# Reading an Antibody Interface on an Okeania Phosphoesterase-like Protein, One Substitution at a Time

Picture the surface this binder covers. It is mostly loop: a tyrosine and an aspartate end a strand, a short run of methionine, asparagine, threonine and leucine follows, and a serine from a separate loop sits alongside. It offers greasy patches, polar side chains and exposed backbone. What should an antibody place against it?

The target is the calcineurin-like phosphoesterase domain-containing protein from unclassified Okeania. Structures and outcomes here are computed, not measured: each effect is judged by comparing how a structure prediction model scores the interfaces.

Target sequence: MRIVMGHLPFYAVAPTKNKMGDVLAKADELITMLEKYNVHLYISGHHHAYFPGYKGNLKLLYSGALGSGPRTLIGSDLSPRNTLTVVDINLEENQSFYTTYDMNTLAVVDPQELPEKITGINGSVLREKEASLKSKIKS

Starting antibody, heavy and light variable domains: VH: DVQLQESGPSLVKPSQTLSLTCSVTGDSITYSGWSWIRKFPGNRLEYMGYVFLFGQTGYNPSLKSRISITRDTSKNQYYLDLNSVTTEDTATYYCANGLFQYWGQGTLVTVSA VL: DIVLTQSPATLSVTPGNSVSLSCRASQSVSSYLHWYQQKSHESPRLLIKYASIRESGIPSRFRGRGRGTRFRLSINSVETEDFGMYFCQQQYNGKRTFGGGTKLEIK

Predicted structure:
């Protein structure tokens, strides 16, 4: 399983970071390249907003801010939150699962409260339908 | 149907350690945050601290030198130890989850000679 | 240190009337403010989370609003089972504090 980490995301998810310079240039070309090399997951930061996204077959995990300046998501009325994401990997099934915690309450974030699609300056990212993984991990 | 239940002594002498157990059923304590809260005579609630993933803890600064919160995931229990108690520690003690959605029934602990 | 000030300390009401309870924070807690009810000899019960979201099973007569430093809990048409203590609690920035409470009692 291949996991790639970068500072900048491919697509914007936070309103104050919805500009060139805060997203990767040539996002579609780079995603095609990552899919060609069977990359499972791209992890990014900078936007300080948790979002369990995907594009095509590539998972796009937006890592939220653990302890500093969190931001809101484009198209969401939810207050900004500091988050911690635990990624569990099943290598036999080539799967990864997220459990994300609101660091203020220590409660698991319900992915259904996040936008289904976020559209920014250089494209859109869809929310994963099965991003909450606590119940799946218990089995 | 998460349920929490406190257990431990109802009477503790000054200078001793108050030790309580919270038993959790209906969910695993491994993947959530778990807290202790107390209610003083006169209806004042005080947050005491939590235990979280990997045994990480956070404590109310007013208690930090005296408090320890631990867990045993194999027993699905977590614990409160409060050292060097005084009569001012007389309170009803509650265990609760991270959002305080589920509370135990509470246990009154009296600190007296 | 985030101080939550609840007012009034005691609120007397005739069943059927509506009331509003106040919680003021000494600094912004964003929407990380929750409301609890505690009846005599019972554990606290979560009513409203994140300022405005009713917990499952809470009657629609309970409504929360506010953001930042000023929050209110409204109870429309108070019922006899609503009498007891009401607490606000904040969980902003890793700190957790409770307000002093409002006692809701029969007039």

Residues are numbered sequentially along each chain shown, not by an antibody scheme.

In the starting model, the heavy chain supplies mainly hydrophobic contact. Heavy Tyr50, Phe52 and Leu53, all in CDR-H2, cover target Tyr101, Met103 and Leu106, while heavy Leu99 in CDR-H3 rests on target Thr105. The light chain is more polar. Its Ser30 and Ser31 hydrogen-bond to target Ser79, and Tyr32, Tyr50, Asn93 and Arg96 gather around target Asp102, Asn104 and Thr105. This is the first parent.

## Light Tyr32 to Phe

Problem: In CDR-L1, light Tyr32 becomes Phe, which keeps the aromatic ring and removes only the hydroxyl. Is the ring enough?

Solution: The substitution is predicted to be strongly deleterious, and the parent stays. Tyr32 hydrogen-bonds to target Asp102 and Asn104 and packs against both, as well as Thr105. With Phe, the model finds no dependable placement, so no new contacts can be read. Phe cannot make the side-chain hydrogen bonds, which probably matters beside such polar neighbors.

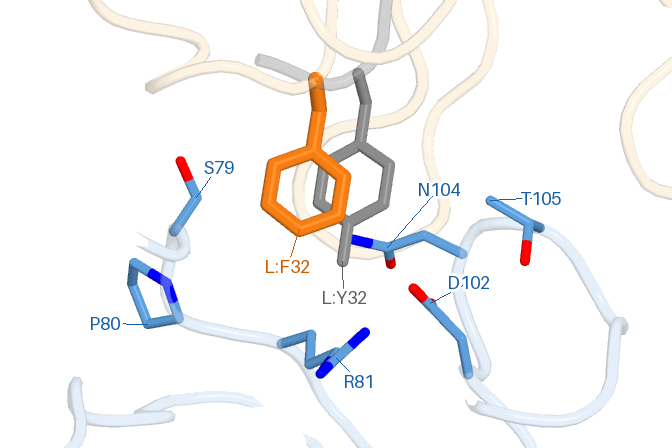
Light Tyr32 to Phe, with the old side chain in gray, the new one in orange and target residues, including Asp102, Asn104 and Thr105, in blue. Each close-up shows one of several predicted models, with close polar atoms joined by dashes; the discussion ignores those that don't recur across predictions.

## Light Tyr32 to Leu with light Tyr50 to Trp

Problem: Now light Tyr32 becomes Leu, while light Tyr50 in CDR-L2 becomes Trp. Can greasier side chains hold this polar patch?

Solution: This candidate is a far poorer predicted binder, so the parent is unchanged. Tyr32 loses its ring and hydroxyl together. Tyr50, which hydrogen-bonds to and packs on target Thr105, gains a larger ring but loses its hydroxyl. The predicted complex is not reliable enough to show what replaces those contacts. The lost hydroxyls are a plausible cause, though the pair cannot be separated.

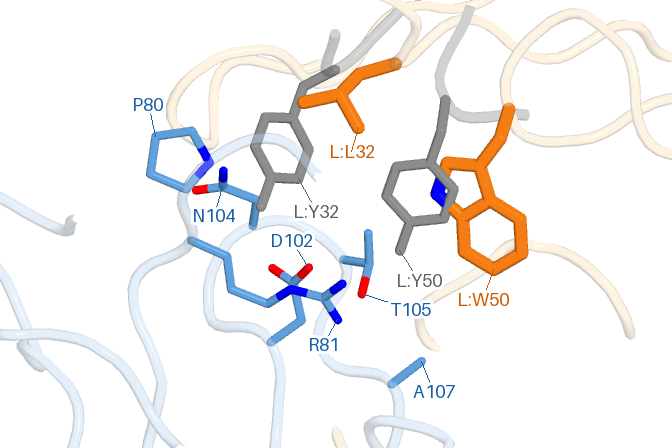
Light Tyr32 to Leu and light Tyr50 to Trp, near target Asp102, Asn104 and Thr105.

## Heavy Leu99 to Met with light Tyr50 to Phe and light Arg96 to Lys

Problem: Three conservative substitutions come together: heavy Leu99 to Met in CDR-H3, light Tyr50 to Phe, and light Arg96 to Lys in CDR-L3. Do small changes add up to a small effect?

Solution: Predicted binding is reduced, and the parent remains. Before the change, Leu99 and Tyr50 both pack on target Thr105, Tyr50 also hydrogen-bonds to it, and the Arg96 side chain hydrogen-bonds to the backbone of target Asn104. No trustworthy arrangement emerges afterward. Phe certainly lacks the tyrosine hydroxyl, but any of the three changes could carry the loss.

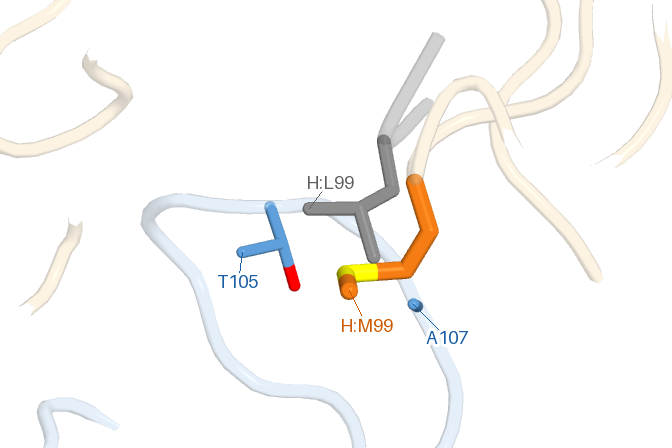
Heavy Leu99 to Met, beside target Thr105 and Ala107.

## Light Tyr32 to Met with light Asn93 to Phe

Problem: Light Tyr32 becomes Met, and light Asn93 in CDR-L3 becomes Phe. Does flexible or aromatic bulk suit this region?

Solution: The pair is predicted to be severely deleterious; the parent stays. Met cannot reproduce the hydrogen bonds of Tyr32 to target Asp102 and Asn104. Asn93 touches Asn104 through its own backbone, a bond that Phe could in principle keep, but the model gives no firm pose in which to check. The loss of Tyr32 fits the result, without proving that Phe93 is harmless.

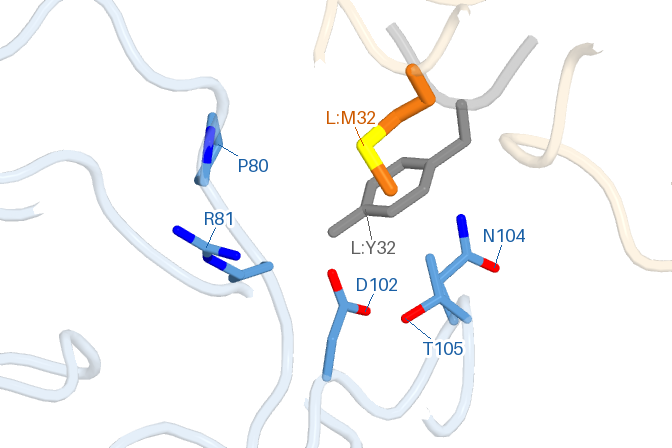
Light Tyr32 to Met, near target Asp102, Asn104 and Thr105.

## Heavy Gly33 to His with light Ser31 to Thr

Problem: In CDR-H1, heavy Gly33 becomes His; in CDR-L1, light Ser31 becomes Thr. Is there room for more side chain in both places?

Solution: Predicted binding is greatly reduced, and the parent carries on. Gly33 makes only slight contact with target Leu106, whereas Ser31 hydrogen-bonds to target Ser79. Neither new contact can be read with confidence. Thr keeps a hydroxyl, so the bulky, polar His beside a hydrophobic leucine is the likelier problem, but only as an inference.

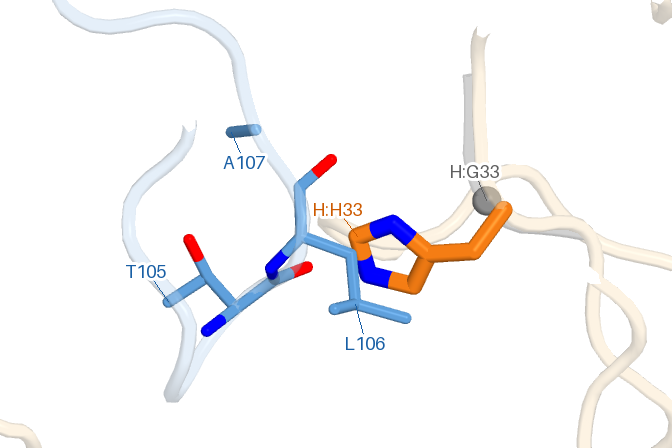
Heavy Gly33 to His, laid onto the earlier design's pose, near target Thr105, Leu106 and Ala107.

## Light Ser30 to Gly

Problem: Light Ser30, in CDR-L1, becomes Gly, giving up a side chain that hydrogen-bonds to the target. Must that cost something?

Solution: No: this is a better predicted binder and becomes the new parent. The bond from Ser30 to target Ser79 disappears, and Gly30 scarcely meets that residue. Neighboring light Ser31 takes over, bonding to Ser79 through both its backbone and its side chain. Farther away, light Lys49 in the framework forms a salt bridge with target Glu113. The smaller residue may let the loop settle closer, since this substitution was made alone.

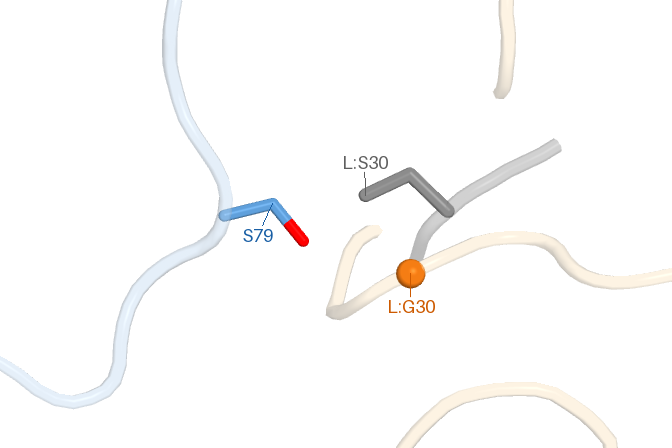
Light Ser30 to Gly, beside target Ser79.

## Heavy Gly33 to Ala with light Gly94 to Lys

Problem: Heavy Gly33 becomes Ala, and light Gly94 in CDR-L3 becomes Lys. What do one methyl group and one long, charged chain contribute?

Solution: The pair is predicted to be beneficial and gives a new parent. Ala33 now packs on target Leu106, a sensible match of small hydrophobic groups. Lys94 has no lasting contact yet. Light Tyr92 gains a backbone hydrogen bond to target Asn104, while light Tyr32 loses its bond to Asn104 and light Tyr50 loses one to Asp102. The visible new packing favors Ala33, but the gain belongs to the pair.

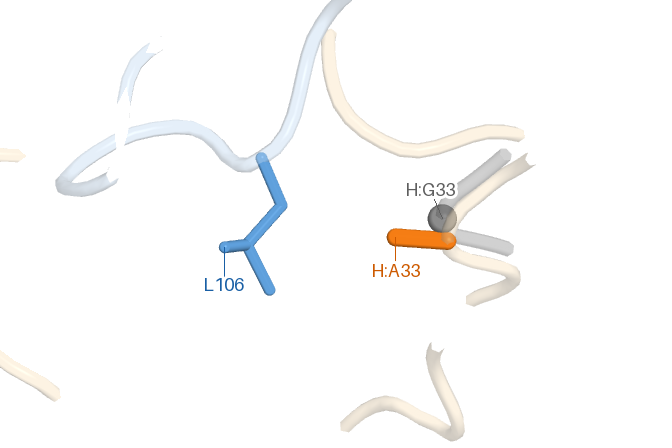
Heavy Gly33 to Ala, beside target Leu106.

## Heavy Ser32 to Asp with heavy Phe52 to Tyr and light Tyr50 to Glu

Problem: Heavy Ser32 in CDR-H1 becomes Asp, heavy Phe52 becomes Tyr, and light Tyr50 becomes Glu. Does this surface welcome extra polarity and negative charge?

Solution: The candidate is a much poorer predicted binder, so the parent holds. Ser32 had no steady contact to lose. Phe52 packs on target Tyr101 and Leu106, and Tyr50 both packs on and bonds to Thr105. The altered complex cannot be placed reliably. Replacing the Tyr50 ring with a charged chain is one likely cost, but three changes share the result.

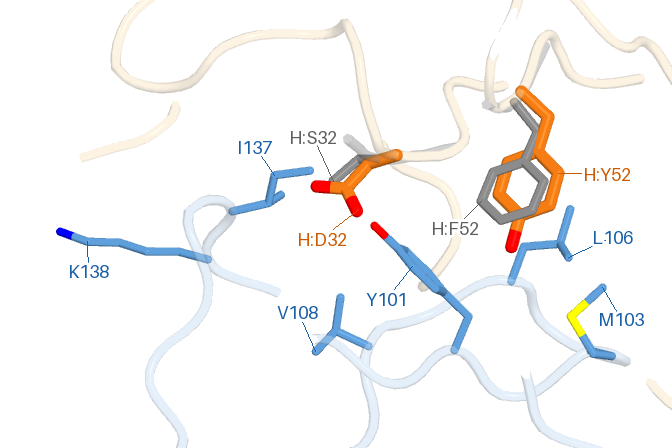
Heavy Phe52 to Tyr and heavy Ser32 to Asp, laid onto the earlier design's pose, near target Tyr101, Met103 and Leu106.

## Light Ser31 to Thr with light Tyr50 to Asn

Problem: Light Ser31 becomes Thr, and light Tyr50 becomes Asn. Which contacts survive?

Solution: There is a plain predicted loss, and the parent is kept. Here the model does show the new contacts. Thr31 retains every hydrogen bond that Ser31 made to target Ser79. Asn50 loses both the packing and the hydrogen bond to Thr105, and only grazes Leu78, Arg81 and Glu113. Heavy Phe52 gains packing on Met103, yet the total is worse. The shorter, ringless Asn50 is the more likely source.

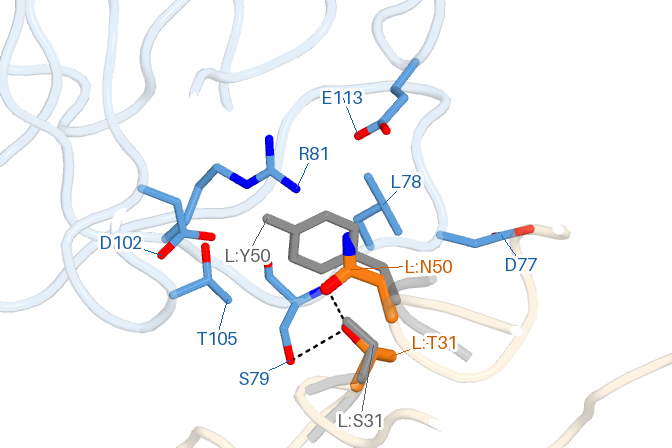
Light Tyr50 to Asn and light Ser31 to Thr, near target Ser79, Thr105 and Glu113.

## Heavy Tyr31 to His with heavy Gln101 to Val

Problem: Heavy Tyr31 in CDR-H1 becomes His, and heavy Gln101 in CDR-H3 becomes Val. Is either original side chain essential?

Solution: Predicted binding is essentially unchanged, and the parent is not replaced. Residue 31 reaches target Tyr101 through its backbone, and His31 keeps that bond while adding packing on Ile137. Residue 101 has no steady contact before or after. Since the main shared bond does not use the side chain, a neutral result is reasonable.

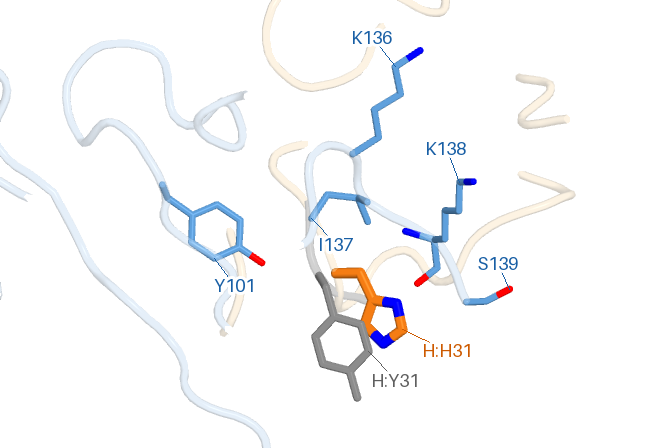
Heavy Tyr31 to His, near target Tyr101 and Ile137.

## Heavy Ser32 to Asn with light Arg96 to His

Problem: Heavy Ser32 becomes Asn, and light Arg96 becomes His. Can a neutral polar side chain find a partner on the heavy side?

Solution: This is a better predicted binder and the new parent. Asn32 now packs on target Tyr101 and hydrogen-bonds to it through both backbone and side chain, where Ser32 had no steady contact. The neighboring Tyr31 gives up its backbone bond to Tyr101. His96 keeps the side-chain bond to the backbone of Asn104. Light Tyr50 also gains a bond to Arg81, and light Gln91 a backbone bond to Asn104. Asn32 offers the clearest explanation, though the pair was not split.

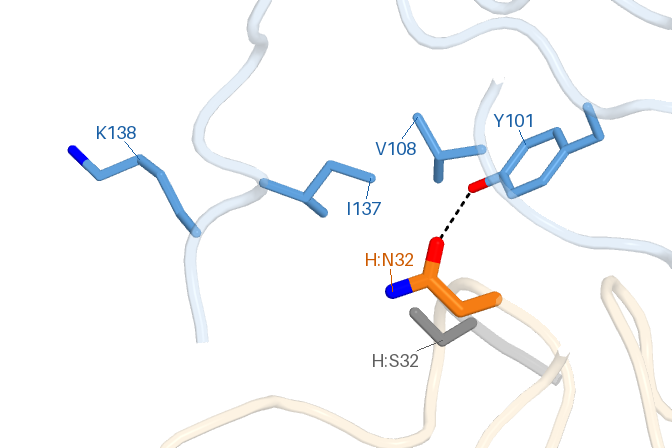
Heavy Ser32 to Asn, near target Tyr101 and Ile137.

## Heavy Tyr31 to Asp with heavy Phe52 to Met and light Tyr50 to Asn

Problem: Heavy Tyr31 becomes Asp, heavy Phe52 becomes Met, and light Tyr50 becomes Asn. How much can be trimmed from both chains?

Solution: The set is predicted to be heavily deleterious, leaving the parent in place. Asp31 loses a light touch on target Tyr101. Met52 still packs on Tyr101 and Met103 but no longer on Leu106. Asn50 gives up everything Tyr50 held: packing on Leu78, Thr105 and Glu113, and bonds to Arg81 and Thr105. The salt bridge from light Lys49 to Glu113 goes too. Losing the large Tyr50 side chain fits best, without settling the shares.

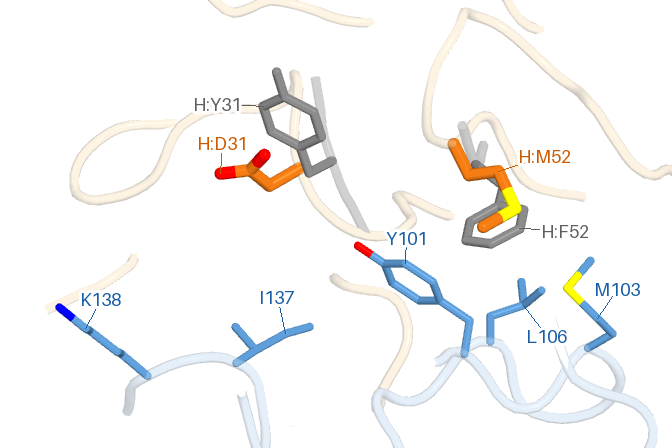
Heavy Phe52 to Met and heavy Tyr31 to Asp, near target Tyr101, Met103 and Leu106.

## Heavy Leu99 to Ile with heavy Gln101 to Lys and light His96 to Tyr

Problem: Heavy Leu99 becomes Ile, heavy Gln101 becomes Lys, and light His96 becomes Tyr. Can CDR-H3 and CDR-L3 be refined together?

Solution: The trio is predicted to be beneficial and becomes the parent. Ile99 keeps packing on target Ala107 but leaves Thr105. Lys101 has no steady contact. Tyr96 hydrogen-bonds to the backbone of both Asn104 and Thr105, where His96 reached only Asn104. Light Lys94, carried from an earlier candidate, now bonds to the backbone of Met103 and packs on Leu106. Light Tyr32 loses packing on Ser79, and light Gln91 its bond to Asn104. Tyr96's wider polar reach may help, but credit stays shared.

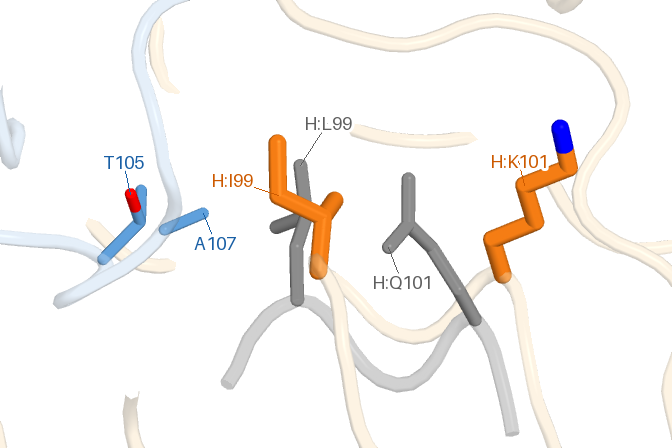
Heavy Leu99 to Ile and heavy Gln101 to Lys, near target Thr105 and Ala107.

## Light Ser31 to Tyr

Problem: Light Ser31 becomes Tyr, again in CDR-L1. Would a large aromatic ring improve on a small hydroxyl?

Solution: It is a poorer predicted binder, and the parent stands. Ser31 makes backbone and side-chain hydrogen bonds to target Ser79; Tyr31 only packs there. The whole pose shifts. Light Tyr32, Asn93 and Lys94 gain bonds to Asn104, but light Lys49 loses its salt bridges with Asp110 and Glu113. Tyr's bulk is probably too much for this close contact.

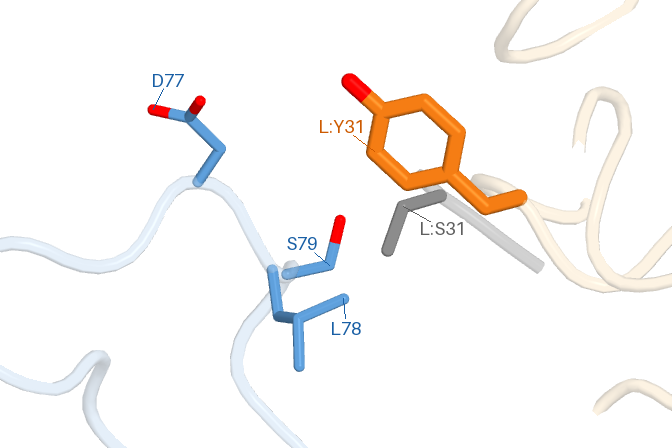
Light Ser31 to Tyr, near target Asp77, Leu78 and Ser79.

## The design that remains

The overall best is the parent formed by heavy Leu99 to Ile, heavy Gln101 to Lys and light His96 to Tyr. It also carries heavy Ser32 to Asn and Gly33 to Ala, and light Ser30 to Gly and Gly94 to Lys. Its predicted improvement over the start is large, and its modelled interface is confident.

Final antibody, heavy and light variable domains: VH: DVQLQESGPSLVKPSQTLSLTCSVTGDSITYNAWSWIRKFPGNRLEYMGYVFLFGQTGYNPSLKSRISITRDTSKNQYYLDLNSVTTEDTATYYCANGIFKYWGQGTLVTVSA VL: DIVLTQSPATLSVTPGNSVSLSCRASQSVGSYLHWYQQKSHESPRLLIKYASIRESGIPSRFRGRGRGTRFRLSINSVETEDFGMYFCQQQYNKKYTFGGGTKLEIK

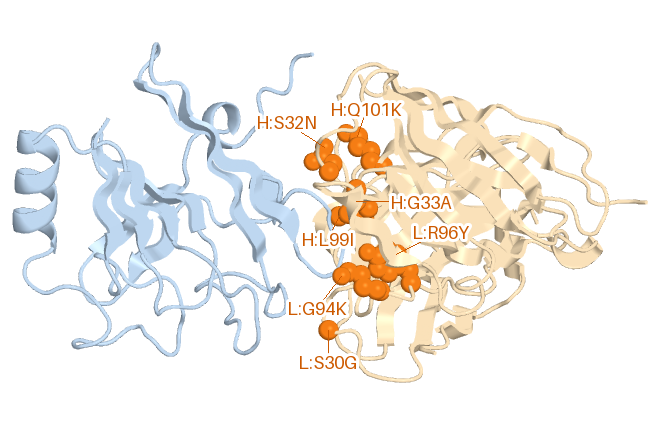
The whole final complex, with the target in pale blue, the binder in pale orange and the side chains that differ from the start as orange spheres.

## What this target wants from a binder

The predictions favor a polar, aromatic light chain beside a mostly hydrophobic heavy chain. Light Tyr32 is the clearest requirement: Phe alone costs a great deal, and Leu and Met fail in company. Light Tyr50 also looks worth keeping, since every set that replaces it loses, although no candidate tests it alone. Light position 31 favors a small hydroxyl side chain against target Ser79. Tyr is worse there, while Thr can keep the bonds but appears only in losing pairs. At light position 30, Gly is enough.

On the heavy side, position 33 appears to favor a small hydrophobic residue facing Leu106, with Ala in a gain and His in a loss. Position 32 appears to suit neutral Asn against target Tyr101, better than negative Asp. Phe52 is best left alone until its replacements are tested singly, and position 99 accepts Ile. Light position 96 tolerates His and Tyr, both able to hydrogen-bond to target backbone. Light Lys49 is worth preserving for its salt bridges with Asp110 and Glu113.

What should be avoided? Chiefly, stripping hydroxyls from the central light-chain tyrosines, crowding light position 31, and treating a substitution made in company as though it had been tested alone.